Researcher: This site on Thiomonas cytochrome c mixes greasy side chains with exposed backbone and a few charges. How does a nanobody cover such a surface without burying polar groups unpaired? Here are the sequences.

Target: MTLLKSLSLTVAGVLFTVGMAQAAPSAAISAKFGVCFACHGVDGHAILPTYPNLAGQNKDYLVQTLREFRDGKRPNDVMGPMAKPLSNNDIDEVAMYFADIKPGKK

Starting nanobody: QVQLQESGGGLVQPGGSLRLSCAASGSIFSFLFIGWYRQDPGKGRELVALILSDGRTGYAGSVKGRFTISRDNAKNTVYLEMSSLKPEDTAVYYCNAERILPDGGANYFWGQGTQVTVSS

Predicted complex (target, then binder):
């Protein structure tokens, strides 16, 4: 009984991490959006408790919020400069990246 | 395991300059990024500057034009050159790095911090 519980947890953990939204971002994604990962994490889990987790958030909300930061409608010392160089296509792409991550992954 | 060690903090007068170093140790060094963050007492930690693996840099608006981040890959060290320092730059400065693991996950590594004090 104890051995089966240990084996089940180990196998489940490995299976959930393999081939899921856990894949490393491509070189192109890293080059384009690596700045985002410095605060929000590659897996959409923020590295500091003062930054929001982005994993699984609604794409349209992420798009709207990024445009507001970029365009100065929501001033922010960090997100303003980070969003400033993003095109509308970049915003759509990074919003889709984070929205497609399962939010329960830690 | 990667370990990060900050150095170069100290007491400086307004308008002065400091150079912070973040030296990485350990058996690996494939970083997606390395960044400098700072924290005032009683406040949250905030991004100051970052450098990506391809050399691109990013800065918080409050430090842009005064701070420069750079990387020496041969020494596994990242630098933050700080000039025109102001009392509001007083904080503990931390470096952080992200490494992609072989299984596609990510690890974040924090240093212990170095104090910068700009006397008013």
């Amino acid at each position: 009984m104890t051995l089966l519980k240990s084996l089940s947890l180990t196998v489940a953990g490995v299976l959930f991490t393999v081939g899921m939204a856990q894949a490393a971002p491509s070189a192109a994604i890293s080059a384009k959006f690596g700045v985002c990962f410095a605060c929000h994490g590659v897996d959409g889990h923020a590295i500091l408790p003062t930054y929001p987790n982005l994993a699984g958030q609604n794409k349209d909300y992420l798009v709207q919020t990024l445009r507001e930061f970029r365009d100065g409608k929501r001033p922010n010392d960090v997100m303003g400069p980070m969003a400033k160089p993003l095109s509308n296509n970049d915003i759509d792409e990074v919003a889709m990246y984070f929205a497609d991550i399962k939010p329960g992954k830690k | 395991q990667v370990q990060l060690q900050e150095s170069g903090g100290g007491l400086v007068q307004p308008g002065g300059s400091l150079r912070l170093s973040c030296a990485a140790s350990g058996s690996i060094f494939s970083f997606l990024f390395i960044g400098w963050y700072r924290q005032d007492p009683g406040k949250g930690r905030e991004l100051v500057a970052l450098i990506l693996s391809d050399g691109r840099t990013g800065y918080a608006g409050s430090v842009k034009g005064r701070f420069t981040i750079s990387r020496d890959n041969a020494k596994n060290t990242v630098y933050l050159e700080m000039s025109s320092l102001k009392p509001e730059d007083t904080a503990v400065y931390y470096c952080n790095a992200e490494r992609i693991l072989p299984d596609g996950g990510a690890n974040y590594f924090w240093g212990q911090g170095t104090q910068v004090t700009v006397s008013s």

Modeller: Every structure and binding outcome here is computed, not measured. Numbering runs sequentially along each chain, without an antibody scheme. Each step is compared with the baseline, the best design so far.

Researcher: Is F33R/A106F something I'd regret ordering, binding-wise?

Modeller: Probably; predicted binding gets worse. Binder F33 in CDR1 rests against target F37 and A38, while A106 in CDR3 grazes target V42. The variant has no reliable placement, so charge on that nonpolar patch and added bulk both remain suspects. The baseline stays.

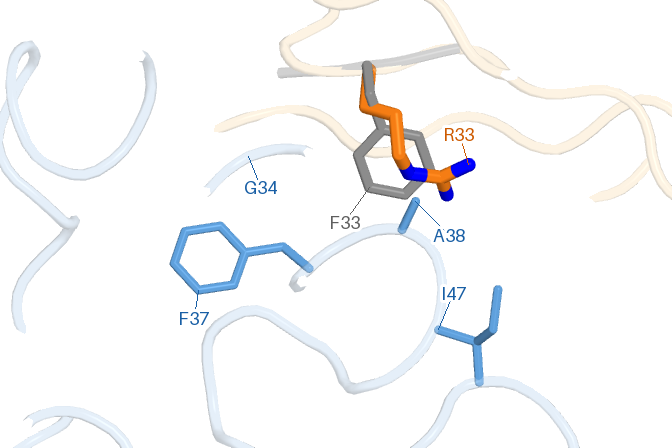
F33R overlaid on the earlier pose near target F37 and A38, with the old side chain gray, the new one orange and target residues blue. In every panel, a dashed line is a polar contact in that particular model; only those that persist from model to model count as bonds in the text.

Researcher: If we swap in F33I/G104K/Y108S, does the binder hold on any differently?

Modeller: Not really; the predicted hold is about the same, though in a different pose. I33 meets target V35 and A38, and K104 only brushes target A24. Binder Y108 in CDR3 hydrogen-bonds to target V42's backbone and covers target I47; serine does neither. The new pose may compensate. We keep the baseline.

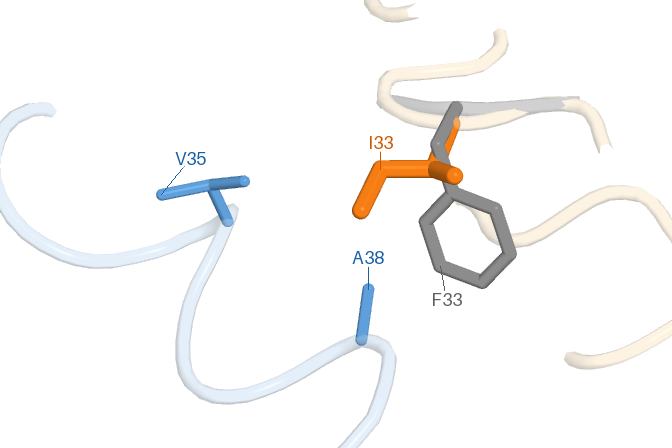
F33I by target V35 and A38, with the old binder overlaid on the new pose.

Researcher: If we make G58K/G104Q/Y108I, do we lose affinity?

Modeller: Yes, predicted affinity falls, and the docking becomes uncertain. Binder G58 in CDR2 and G104 in CDR3 have only glancing contacts. Isoleucine lacks Y108's hydroxyl, and K58 would bring charge near target M82, but their effects can't be separated. Nothing carries forward.

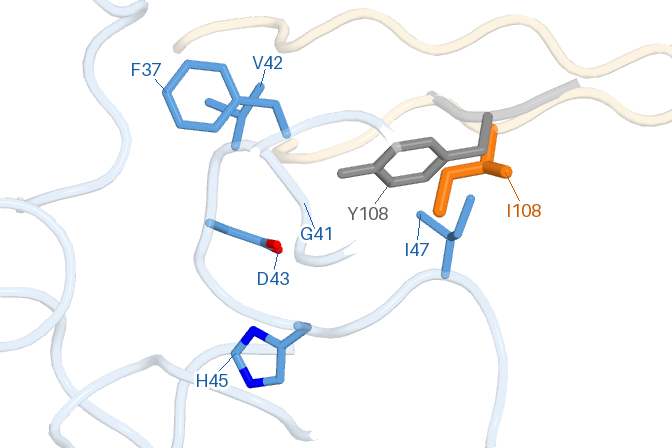
Y108I overlaid on the earlier pose, near target F37, V42 and I47.

Researcher: What is the expected outcome of F33V/G58N/L101Y?

Modeller: Likely improved, and this becomes the baseline. V33 sits against target G34 and A38, leaving target F37. N58 reaches target V35 and M82, which glycine hardly could, while Y101 merely skims target A24. A smaller residue at 33 and a larger one at 58 may fit the helices better, though neither is tested alone.

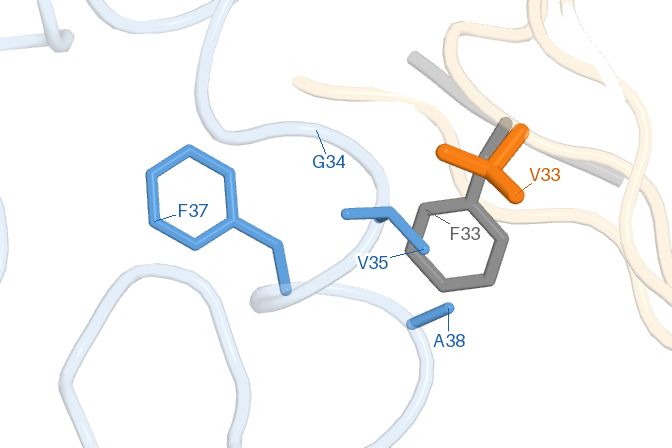
F33V among target G34, V35, F37 and A38.

Researcher: True or false: with N58E/I100F, the binder no longer binds as well.

Modeller: True; it is predicted to bind far less well, with no dependable pose. Binder N58 lies against target V35 and M82, and I100 in CDR3 against target P25 and V42. A carboxylate may suit the first pair poorly, or a ring may crowd the second. The baseline holds.

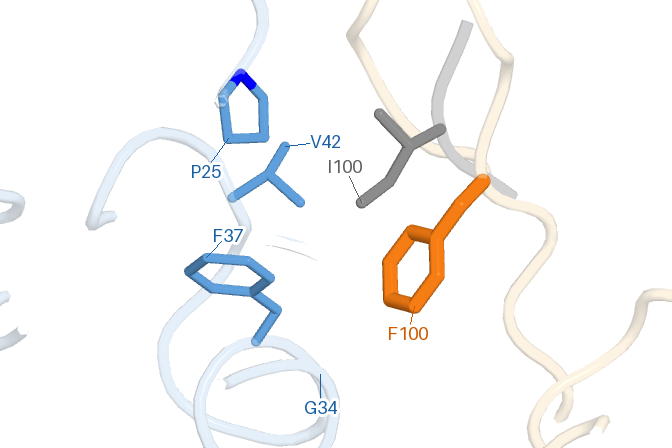
I100F near target P25, F37 and V42.

Researcher: Would I regret ordering E98L/N107D?

Modeller: No, predicted binding improves greatly, and both changes join the baseline. In CDR3, binder E98 presses an acidic side chain against target F37. Leucine keeps that contact and adds target V42, plausibly sparing the cost of stripping water from a charge. Position 107 has no lasting contact before or after, so leucine is the likelier cause, though unproven.

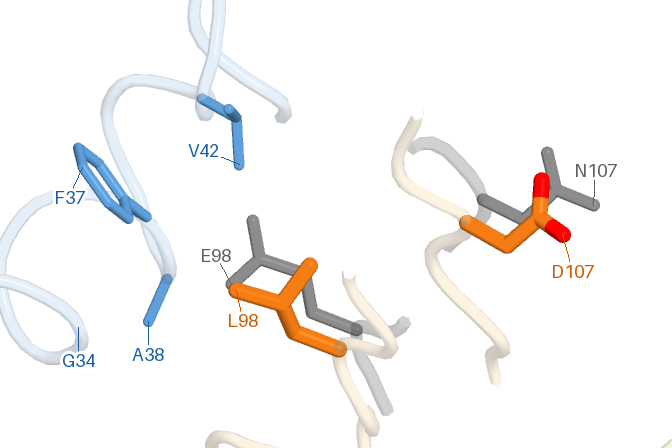
E98L/N107D with target F37, A38 and V42.

Researcher: Does swapping in L32F/I100V/Y108E alter the hold?

Modeller: Yes, the modelled hold is far weaker and the pose unresolved. In the baseline, binder L32 meets target S30 and G34, I100 meets target P25 and V42, and Y108 bonds to the backbone of target F37 and V42. All three contact sites change together, so the cause is open. We discard it.

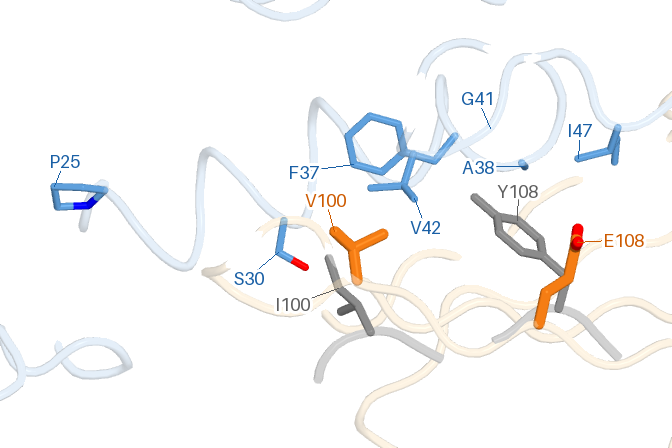
I100V/Y108E near target P25, F37, V42 and I47.

Researcher: Do we lose affinity with L50R/Y108D?

Modeller: Yes, predicted affinity falls sharply, and no trustworthy pose emerges. Binder L50 in CDR2 covers target V35 and A38, and Y108 covers target I47. Both changes put charge where hydrocarbon meets hydrocarbon, which is probably costly. The baseline stays.

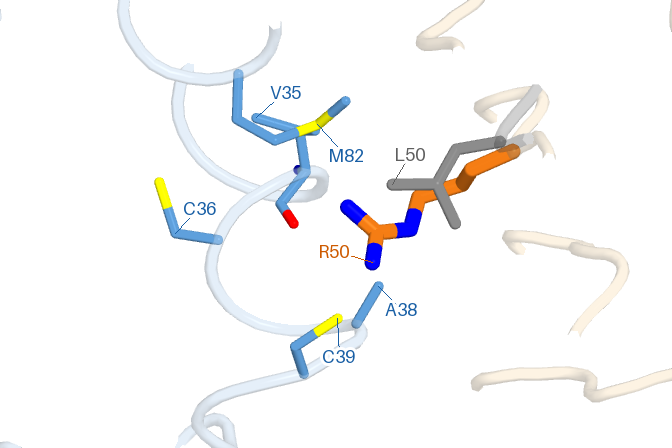
L50R overlaid on the earlier pose, near target V35, A38 and M82.

Researcher: Give me the expected outcome of L50I/N58L/Y108F.

Modeller: Likely much impaired, so it is dropped. I50 keeps target V35 but loses A38, and L58 retains asparagine's partners. F108 touches target A38, G41 and I47, but without the hydroxyl both backbone hydrogen bonds disappear. Binder L98 also leaves target V42. Nonpolar contact seemingly doesn't replace those bonds.

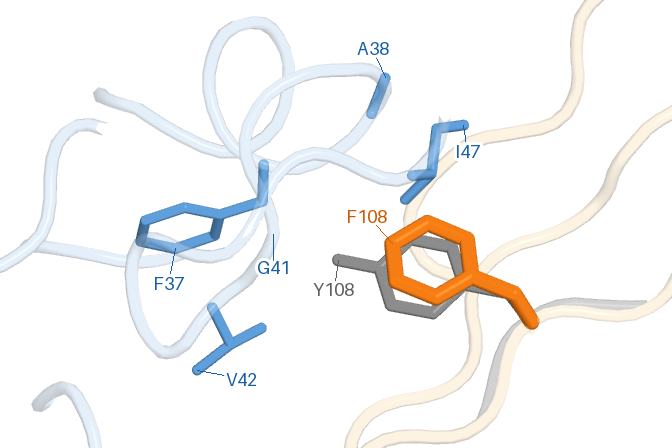
Y108F among target F37, A38, G41, V42 and I47.

Researcher: True or false: L32N/V33W/R56D binds less well than the baseline.

Modeller: True, by a wide predicted margin. N32 gives up target S30 and G34, and W33 trades target G34 for F37. D56 in CDR2 loses arginine's hydrogen bond to target A31's backbone. The larger ring apparently can't offset two lost contact sites, and may itself fit poorly. None is kept.

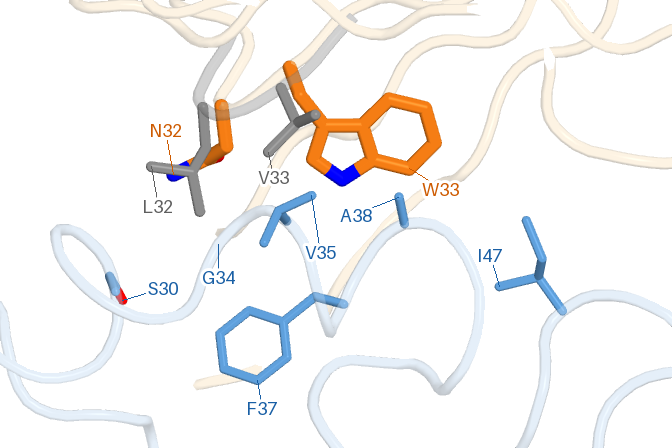
V33W/L32N near target S30, G34, F37 and A38.

Researcher: Is L32E/N58D/Y59H an order I'd regret?

Modeller: Probably; predicted binding gets worse. E32 only grazes target S30. D58 still meets target V35 and M82, but now brings a charge to them, while H59 in CDR2 stays as peripheral as tyrosine. Lost packing and poorly solvated charge are both plausible causes. We keep the baseline.

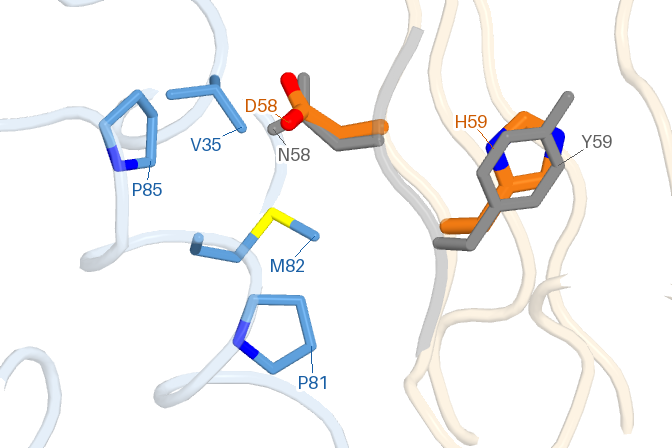
N58D/Y59H near target V35, P81 and M82.

Researcher: If we swap in L32V/L50I/R56L, is the hold any different?

Modeller: Not really; it is modelled as about the same. V32 loosens its contacts, I50 loses target A38, and L56 loses the bond to target A31. Meanwhile binder N58 leaves target V35 and bonds to target P81's backbone, and binder L52 and I100 gain target G34 and F37, respectively. These gains may balance the losses. The baseline stands.

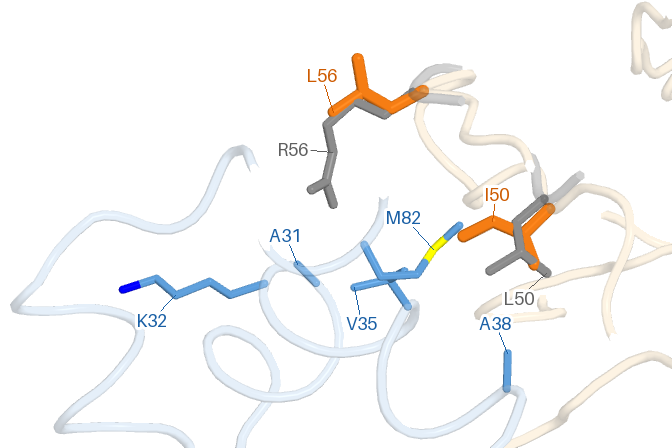
L50I/R56L near target A31, V35 and A38.

Researcher: If we make Y59L/A106S, do we lose affinity?

Modeller: No, predicted affinity is kept. Like tyrosine, L59 only skims target P81 and M82, and S106 preserves alanine's contact with target V42. With so little altered at these contacts, a tie makes sense, and the baseline stays.

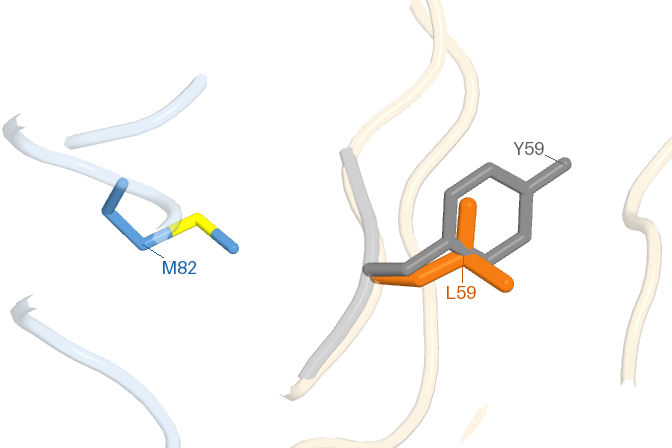
Y59L beside target M82.

Researcher: What should I expect from L50M/N96D/L98Q?

Modeller: Likely much impaired binding, in a shifted pose. M50 keeps target V35 and A38, while D96 in CDR3 loses a faint contact with target I47. Q98 replaces leucine's packing against target F37 and V42 with hydrogen bonds to their backbone, which Y108 already engages in the baseline. That fits a nonpolar preference at 98, without isolating it. We drop the variant.

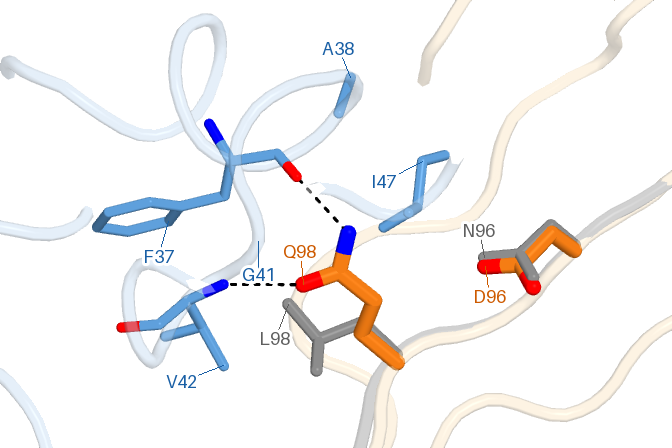
L98Q/N96D near target F37, V42 and I47, with the old binder overlaid on the new pose.

Researcher: True or false: with L32I/G104S/Y108W, binding falls below the baseline.

Modeller: True, and the predicted fall is large. I32 contacts the target only lightly, as does S104. W108 spreads over target F37, A38, G41 and I47 but makes neither of tyrosine's backbone bonds. Broader coverage again seems a poor substitute, and the baseline remains.

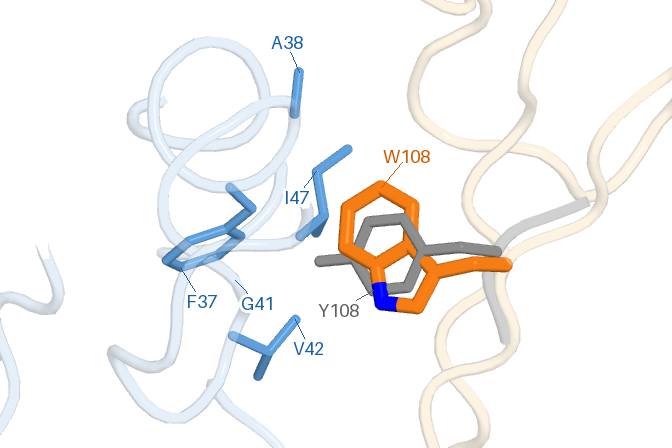
Y108W among target F37, A38, G41 and I47.

Researcher: Would I regret ordering L50S/P102K?

Modeller: Not really; predicted binding is about unchanged. S50 gives up most of leucine's contact with target V35 and A38, and K102 in CDR3 brushes target A24 as proline does. Among other adjustments, binder E46 gains a hydrogen bond to target Y51, perhaps compensating. Leucine at 50 looks dispensable here, but we keep the baseline.

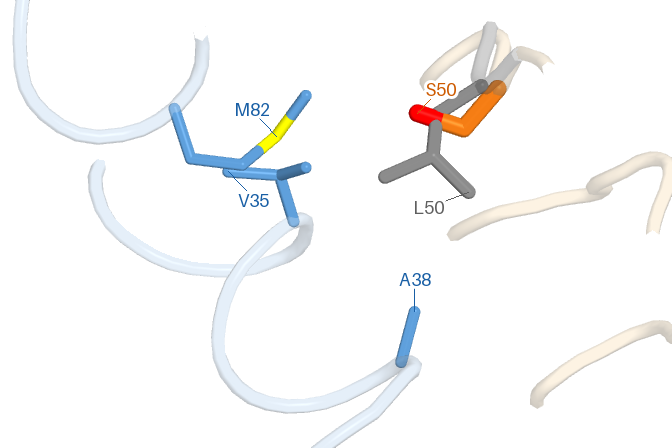
L50S near target V35, A38 and M82.

Researcher: Does the L32N/V33F/Y59W variant hold on any differently?

Modeller: Yes, it is predicted to lose much of its hold. N32 retains just a trace of contact with target S30, F33 trades target G34 for F37, and W59 stays peripheral. Both large losses with a ring at 33 also carry L32N, so either could be responsible. Nothing carries forward.

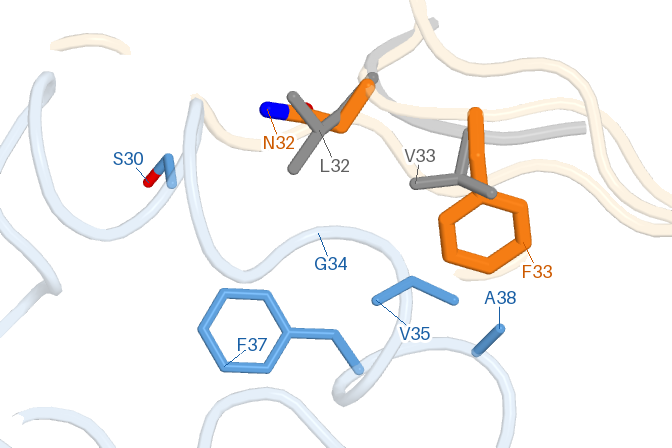
V33F/L32N near target S30, G34, F37 and A38.

Researcher: Do we lose affinity by making L50I/Y59F/Y108M?

Modeller: Yes, computed affinity falls. I50 loses target A38, and F59 remains marginal. M108 still covers target I47 but drops both backbone bonds. Since L50I also appears in a tie, I suspect the missing tyrosine at 108. The baseline stays.

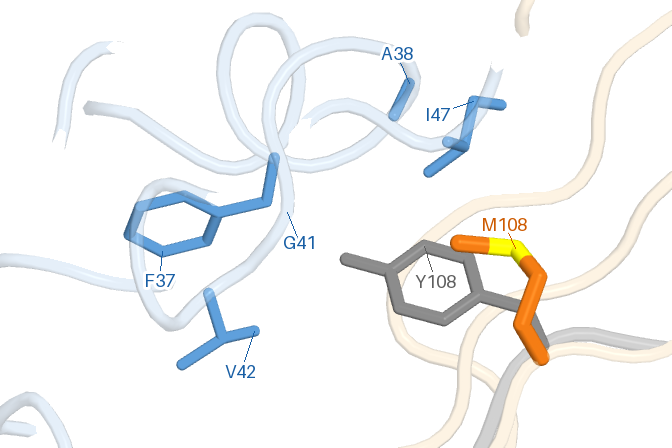
Y108M near target F37, V42 and I47.

Researcher: Report the expected outcome of R56E/Y59I.

Modeller: Likely impaired, so it is set aside. E56 loses the bond to target A31, and I59 loses a faint touch on target M82. Leucine at 56 forfeits the same bond in a tie, so that loss alone doesn't explain this. The negative charge may matter, as D56 also appears in a weaker variant.

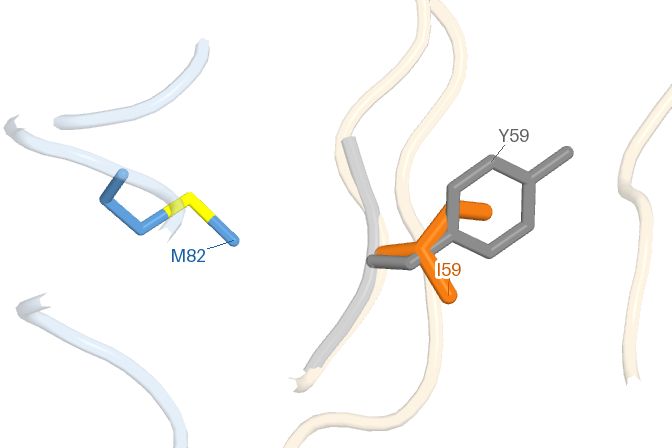
Y59I beside target M82.

Researcher: Which design comes out best overall?

Modeller: The one carrying F33V/G58N/E98L/L101Y/N107D, with a confidently modelled interface and far better predicted binding than the start.

Final nanobody: QVQLQESGGGLVQPGGSLRLSCAASGSIFSFLVIGWYRQDPGKGRELVALILSDGRTNYAGSVKGRFTISRDNAKNTVYLEMSSLKPEDTAVYYCNALRIYPDGGADYFWGQGTQVTVSS

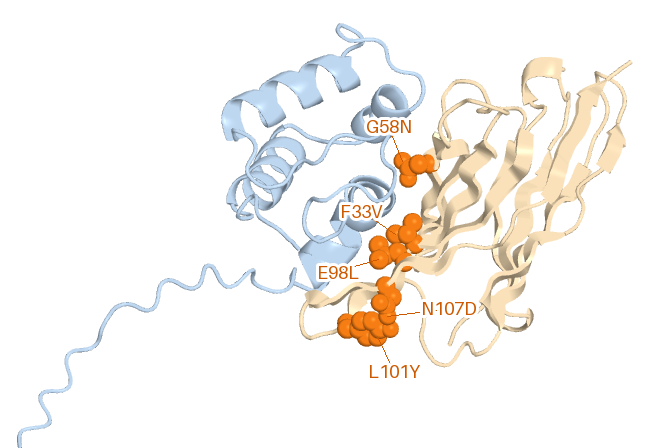
The final complex, with the target pale blue, the binder pale orange and side chains that differ from the start as orange spheres.

Researcher: So what does this target want from a binder?

Modeller: The predictions favor aliphatic side chains on its nonpolar patches, with hydrogen bonds to nearby backbone. On the binder, that means L98 against target F37 and V42, I100 against target P25 and V42, and compact V33 beside L32 on the helix around target G34. Neutral N58 suits target V35 and M82. Y108 supplies both a ring for target I47 and a hydroxyl for the backbone; its only replacement without a predicted loss comes with a different pose.

The binder's framework carries contacts too, though no step varies it. Y37 bonds to target A38's backbone, L47 meets target C39, V78 and M82, W110 covers target I47 and L48, and G61 and S62 bond to target D77.

Binder positions 50, 59, 102 and 106 tolerate some changes. The predictions lean against charge at 33, 50, 58 and 108, acids at 56, polar residues at 32 and 98, and rings at 33 or 100. Because every step combines changes, these preferences remain inferences.